# Mutating an antibody Fv against Peptidase M15

The target was Peptidase M15 from Actinomycetes: MAGDQFLNATLEVKRKFIRRKAGEMGLTVTSEYRNDPNSFHGKNRAIDVAGAPAAMARFFRAFEPLAREKKGVRELFYDPVGAWDNFQRIPPVGGHSDHVHIAFDPPPTSS

The starting Fv, its heavy chain (HC) and light chain (LC) each numbered sequentially: VH: QVQLQQPGTDLVKPGASVKLSCKASGYLFRYIAFHWVKQRPGQGLEWIGNILLETGKTNQNEKFKNKATLTVDKSSSTAYMHLSSLTSEDSAVYYCAISQRRGRYWGQGTTLTVSS VL: DIVMTQSQKFMSTSVGDRVSVTCKASQNVLEGLAWYQQKPGQSPKALIYSADFRQSGVPDRFTGSGSGTDFTLTISDVQSEDLTEYFCEQVANNPYTFGGGTKLEIK

Every structure and effect described here came from a computational prediction, and none was confirmed by experiment.

## HC F29Y

We began in the first heavy-chain loop, where HC Phe29 lay against the target's Asp85, Ile90 and Val93. With tyrosine there, computed binding went down. The new hydroxyl made a hydrogen bond to Asp85, but the ring lost Val93, so a polar bond apparently did not repay the hydrophobic contact. The starting design remained our baseline.

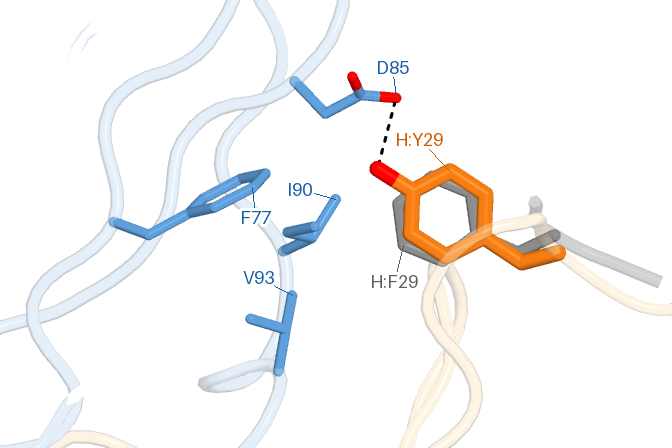
HC F29Y beside target Phe77, Asp85, Ile90 and Val93, with the old side chain gray, the new one orange and target residues blue. Here and below, any dashes link polar atoms that lie close in one sampled model; the discussion ignores those that don't recur across predictions.

## HC Q100Y

In the third heavy-chain loop, HC Gln100 only grazed target Pro91. The tyrosine mutant was a poorer predicted binder. Its ring came no further into contact, and although LC Ser50 gained a hydrogen bond to target Arg89, the salt bridges from HC Arg101 to target Asp85 and from LC Asp52 to Arg89 disappeared. The bulk may have disturbed its neighbors.

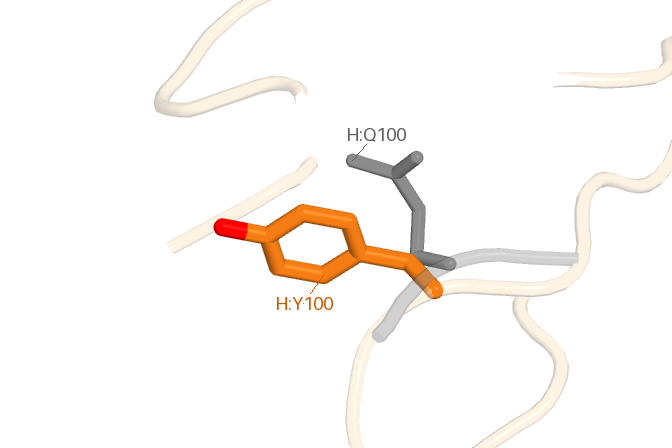
HC Q100Y, with no target residue near enough to draw.

## HC E54G

HC Glu54, in the second heavy-chain loop, brushed target Asn38. Replacing it with glycine left computed binding about level, and we kept the baseline. The glycine made no lasting contact, which suggested that the glutamate had contributed little on balance.

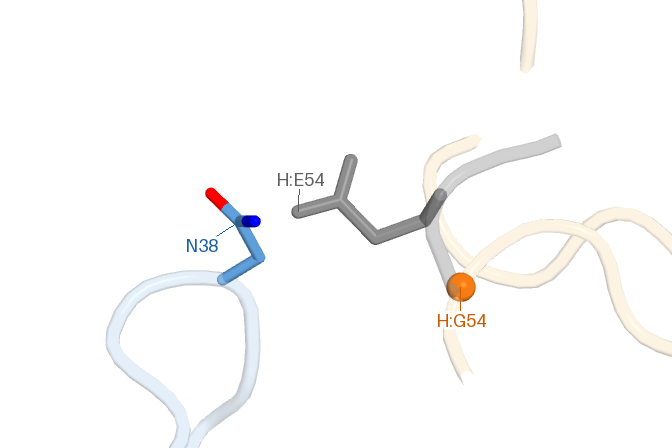
HC E54G beside target Asn38.

## HC Y31H, T58V and Q100G

HC Tyr31 hydrogen-bonded to target Glu75 and rested against Glu75, Phe77 and Val93. HC Thr58 stood clear of the target, and HC Gln100 skimmed Pro91. With all three changed, computed binding went up, and this mutant became the baseline.

HC His31 kept the bond and the contacts with Glu75 and Phe77, but let go of Val93. HC Val58 stayed clear, and HC Gly100 still skimmed Pro91. The contacts offered no obvious explanation, and no single mutation could take the credit.

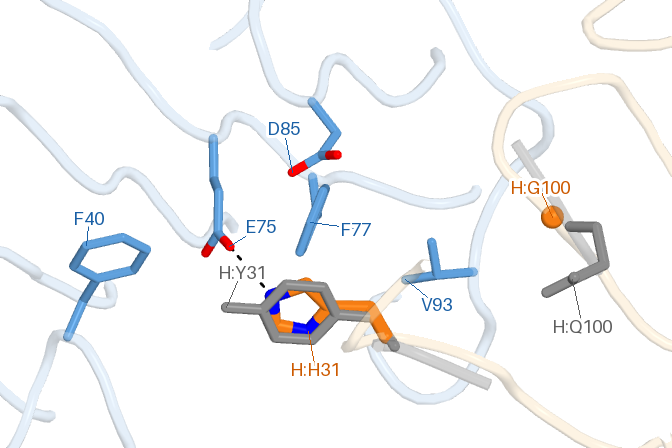
HC Y31H and Q100G, with target Phe40, Glu75, Phe77, Asp85 and Val93.

## HC R101Y

HC Arg101 formed a salt bridge with target Asp85, hydrogen-bonded to its backbone and leaned on Ile90. Tyrosine in its place gave a poorer predicted binder. It still hydrogen-bonded to Asp85 and touched Asp85 and Gln88, but the charge pairing and the Ile90 contact were gone. Arginine probably suited this spot because it offers both a positive tip and a long nonpolar stem.

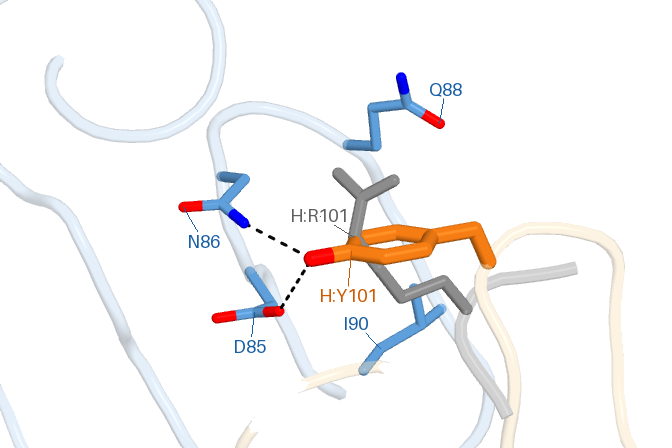
HC R101Y among target Asp85, Asn86, Gln88 and Ile90.

## HC S99V, HC G100M and LC V91H

HC Ser99 hydrogen-bonded to the backbone of target Pro92, and HC Gly100 lay at the edge of Pro91. LC Val91, in the third light-chain loop, scarcely reached target Asp79, Pro80 and Ser97. Computed binding hardly moved for this mutant, so the baseline stood.

HC Val99 traded the bond for contact with Pro91, HC Met100 stayed peripheral, and LC His91 met Pro92, while HC Phe29 lost target Val93. Gains and losses may have cancelled.

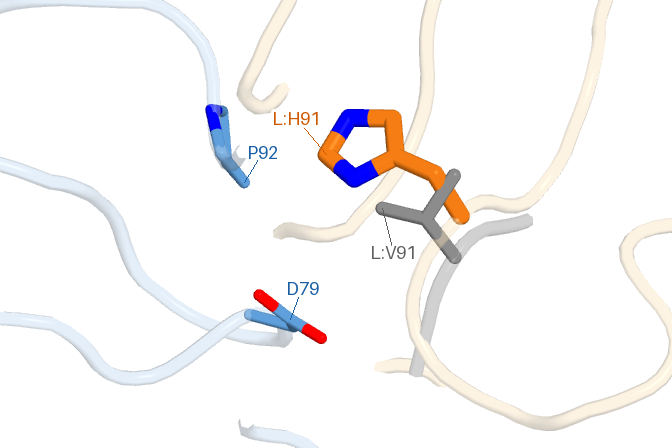
LC V91H near target Asp79 and Pro92.

## LC V91I

Next, LC Val91, with its faint hold on target Asp79, Pro80 and Ser97, was changed alone to isoleucine. The result was a better predicted binder and our new baseline. LC Ile91 settled against Asp79 and Pro92 and made a backbone hydrogen bond with Ser97, while HC His31 picked up target Val93. One extra carbon seemed to fill space that valine had left open.

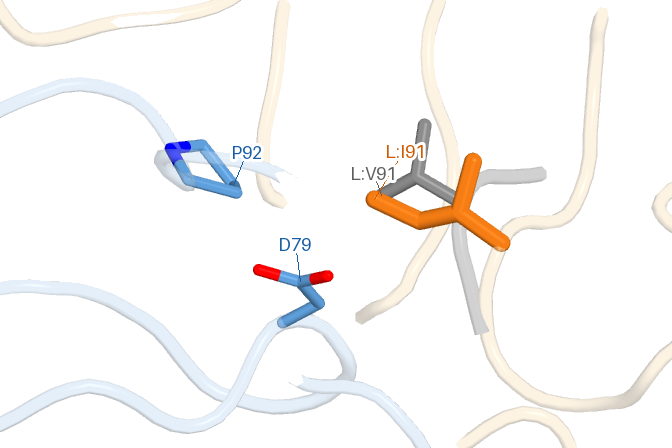
LC V91I with target Asp79 and Pro92.

## HC H31L, T55W and S99Y

HC His31 now hydrogen-bonded to target Glu75 and touched Phe77 and Val93 as well. HC Thr55 brushed target Arg34, and HC Ser99 bonded to the Val93 backbone. Together, these mutations sent computed binding down.

HC Leu31 contacted Phe77 and Asp85, HC Trp55 reached Ser39, and HC Tyr99 lay on Val93. New hydrogen bonds appeared elsewhere, but those from HC positions 31 and 99 vanished, and HC Phe29 lost Val93. Leucine's inability to bond with Glu75 was one plausible cost among several.

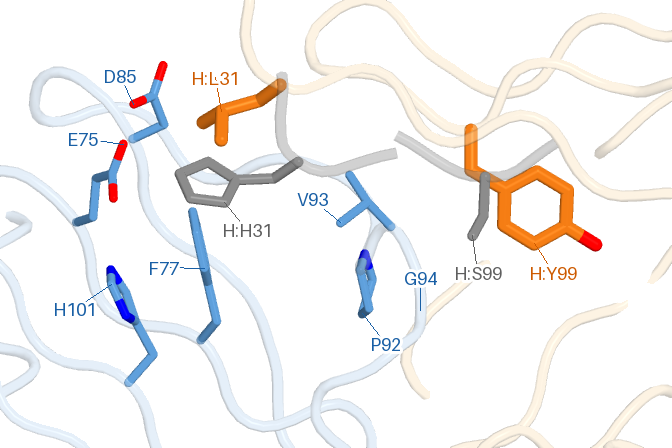
HC H31L and S99Y, with target Glu75, Phe77, Asp85, Pro92, Val93, Gly94 and His101.

## HC N50Q, L52E and R101N

HC Asn50 just reached target Gly95, and HC Leu52 rested on it. HC Arg101 held target Asp85, Gln88 and Ile90. This combination made a poorer predicted binder.

HC Gln50 gained contact with Gly94 and a hydrogen bond to the Gly95 backbone, but HC Glu52 fell away from the target, and HC Asn101 kept only Ile90. Losing the Asp85 salt bridge likely hurt, as with tyrosine, although losing the leucine may also have mattered.

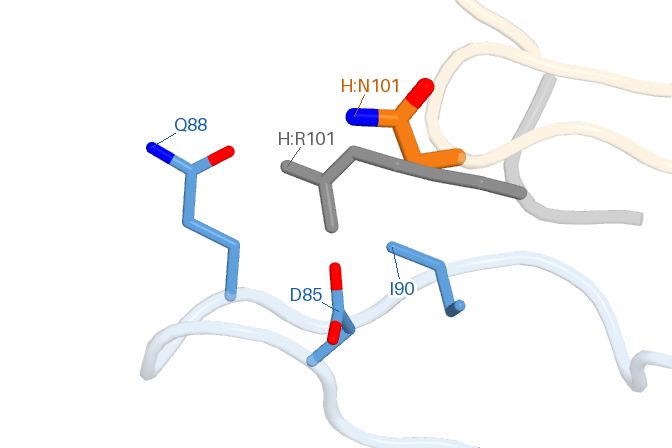
HC R101N beside target Asp85, Gln88 and Ile90.

## LC D52T

In the second light-chain loop, LC Asp52 formed a salt bridge with target Arg89. When it became threonine, computed binding went up, and we carried the mutation into the baseline.

LC Thr52 itself had no stable contact. Nearby, LC Tyr49 gained target Ile90, while LC Phe53 gave up Ile90 and Pro91. That reshuffle did not clearly explain the gain, but the salt bridge was dispensable, perhaps because exposed charges are already well satisfied by water.

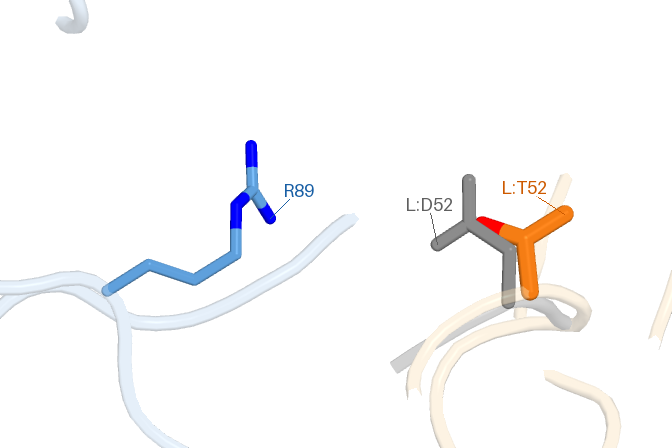
LC D52T beside target Arg89.

## LC F53V

Next door, LC Phe53 lay against target Arg89. Valine made the Fv a poorer predicted binder. It hardly reached the arginine, and farther off, HC Leu52 lost target Gly95 and LC Tyr96 lost its packing with target Ser97. An aromatic face can support an arginine side chain, and valine was probably too small to substitute.

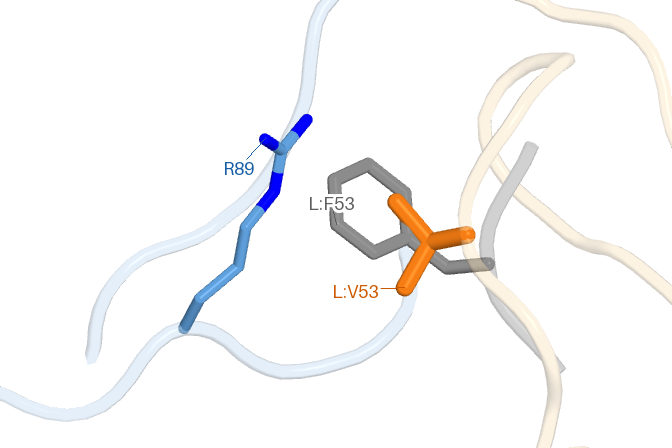
LC F53V beside target Arg89.

## HC F29L, HC R102T and LC F53N

HC Phe29 covered target Asp85, Ile90 and Val93, HC Arg102 grazed Pro91, and LC Phe53 supported Arg89. Computed binding went down with these substitutions.

HC Leu29 retained only Ile90, HC Thr102 was out of contact, and LC Asn53 scarcely met Arg89. HC Arg101 also slipped off Ile90. Removing the aromatic rings was a likely cause, though we could not apportion the loss.

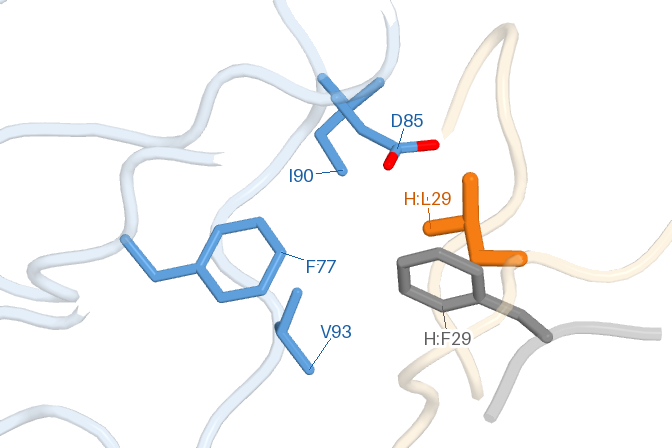
HC F29L with target Phe77, Asp85, Ile90 and Val93.

## HC F29L, HC R104I and LC F53N

The same two phenylalanines, HC Phe29 on target Asp85, Ile90 and Val93 and LC Phe53 on Arg89, were then changed along with HC Arg104, which had no regular partner. Here too we got a poorer predicted binder.

HC Ile104 found target Pro91, and LC Asn53 both touched and hydrogen-bonded to Arg89, but HC Leu29 disengaged altogether. The new contacts apparently could not make up for the missing rings.

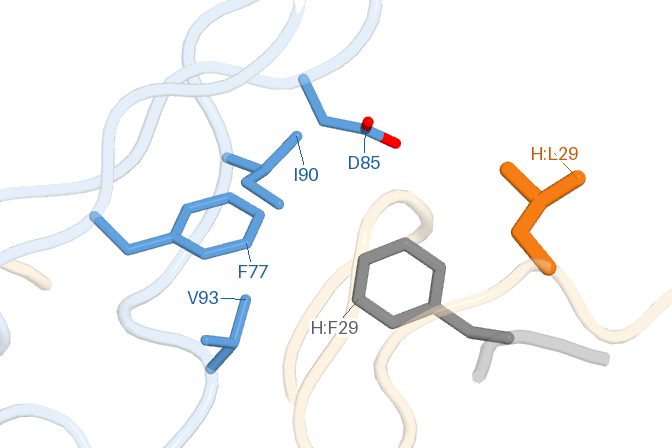
HC F29L in this mutant, with target Phe77, Asp85, Ile90 and Val93.

## HC G103N

HC Gly103 sat at the fringe of target Pro91. On its mutation to asparagine, computed binding went down. The side chain added no real contact. LC Tyr49 gained target Arg89, LC Tyr96 switched its hydrogen bond from target Ser97 to Asp79, and HC Leu52 left target Gly95. The loop may have needed glycine's backbone freedom.

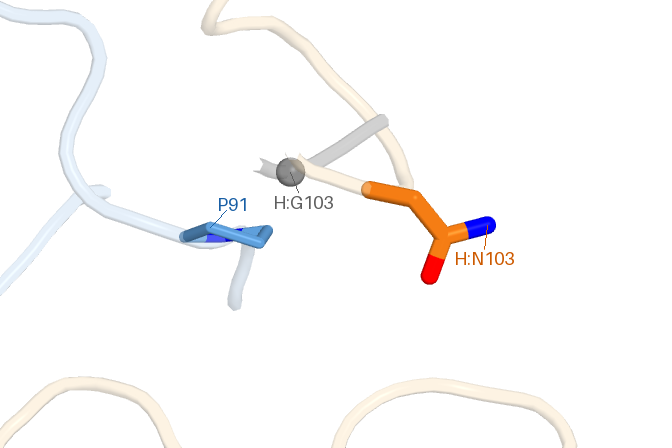
HC G103N near target Pro91.

## HC G100R

HC Gly100 lightly touched target Pro91, Pro92 and Val93. The arginine mutant came out a poorer predicted binder. It merely grazed Pro91, while HC Ala33, HC Leu52 and HC Lys57 lost target Gly94, Gly95 and Asp98, respectively. Like tyrosine and methionine before it, arginine found nothing to grip here, and it may have shifted the heavy chain.

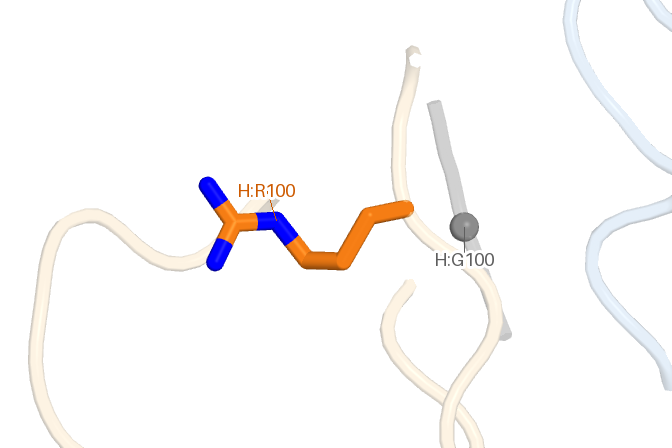
HC G100R with the old binder laid onto the new pose and no target residue close enough to draw.

## LC Y49K

LC Tyr49, a framework residue, spread across target Ile90, Pro91 and Pro92. With lysine there, computed binding went down sharply. Only the Pro92 contact survived. Prolines pair well with aromatic rings, and a thin, charged chain was presumably a bad match for this nonpolar stretch.

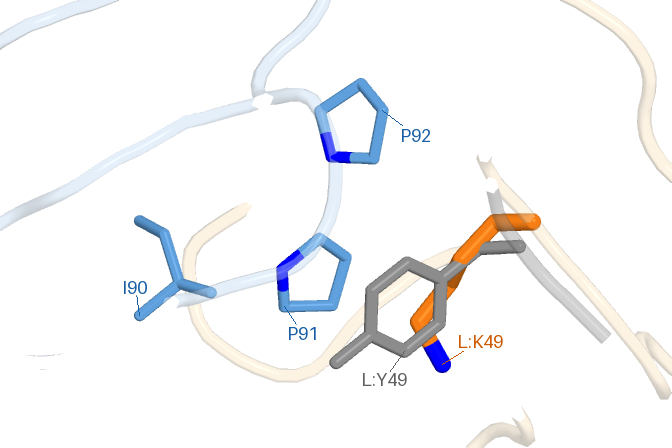
LC Y49K against target Ile90, Pro91 and Pro92.

## HC R102G

HC Arg102 had only a glancing contact with target Pro91. Trimming it to glycine produced a poorer predicted binder. The glancing contact remained, and HC Ser99 and LC Tyr96 gained hydrogen bonds to target Pro92 and Asp79, but packing with target Gly95 and Ser97 was lost. The effect was probably indirect, perhaps through loop shape.

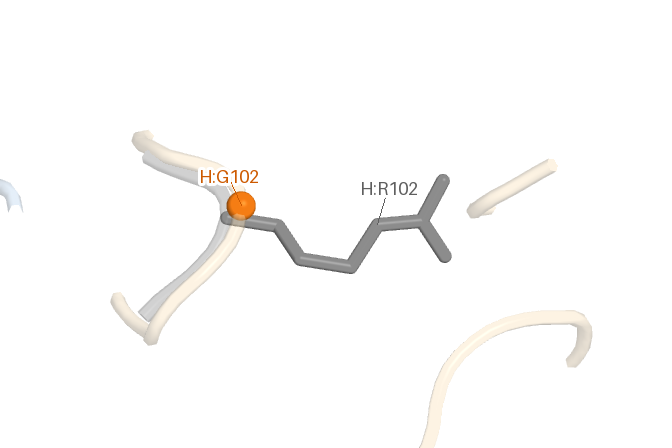
HC R102G, with no target residue within drawing range.

## LC S50D

LC Ser50 sat loosely beside target Val81, Gly82 and Pro92. Aspartate left computed binding essentially unchanged, and the baseline stayed. LC Asp50 made a salt bridge with target Arg89 and contacted Pro92, but the cost of stripping water from its charge may have offset those gains.

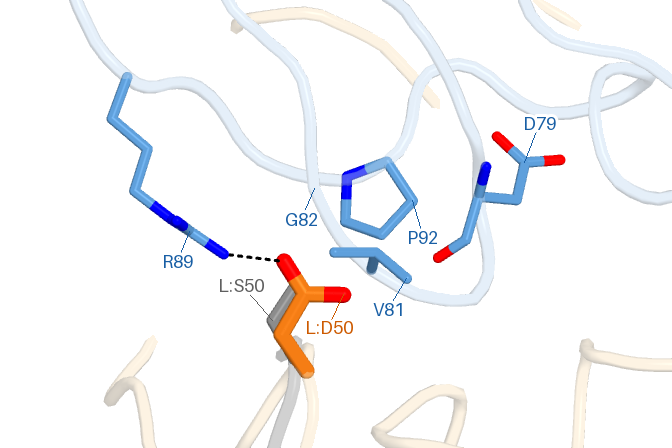
LC S50D among target Asp79, Val81, Gly82, Arg89 and Pro92.

## What the target wants from a binder

The best design carried HC Y31H, T58V and Q100G with LC V91I and D52T. It was a far better predicted binder than the start, with a confidently modelled interface.

Its sequence: VH: QVQLQQPGTDLVKPGASVKLSCKASGYLFRHIAFHWVKQRPGQGLEWIGNILLETGKVNQNEKFKNKATLTVDKSSSTAYMHLSSLTSEDSAVYYCAISGRRGRYWGQGTTLTVSS VL: DIVMTQSQKFMSTSVGDRVSVTCKASQNVLEGLAWYQQKPGQSPKALIYSATFRQSGVPDRFTGSGSGTDFTLTISDVQSEDLTEYFCEQIANNPYTFGGGTKLEIK

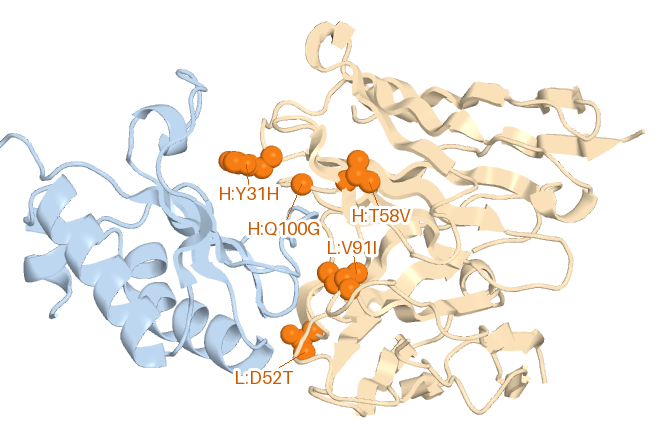
The final complex, with the target pale blue, the binder pale orange and side chains that differ from the start as orange spheres.

The predictions favored aromatic cover for the target loop from Arg89 to Val93: LC Tyr49 above all, on Ile90, Pro91 and Pro92, then HC Phe29 on Ile90 and Val93, and LC Phe53 on Arg89. Beside Pro92 and Asp79, they preferred isoleucine to valine at LC position 91.

Among polar contacts, they favored arginine at HC position 101 for target Asp85 and, less certainly, a hydrogen-bonding ring at HC position 31 for target Glu75. The final model also paired HC Arg30 with Glu75, HC Lys57 with Asp98 and LC Glu31 with Arg61, and set LC Leu30 and LC Ala92 against Pro80, although those binder positions were never varied.

The predictions argued against shrinking the aromatic residues or making them more polar, putting tyrosine or arginine at HC position 100, and disturbing HC Arg102 or HC Gly103. Nor did they reward acidic partners for target Arg89: removing one raised computed binding, and adding another made no real difference.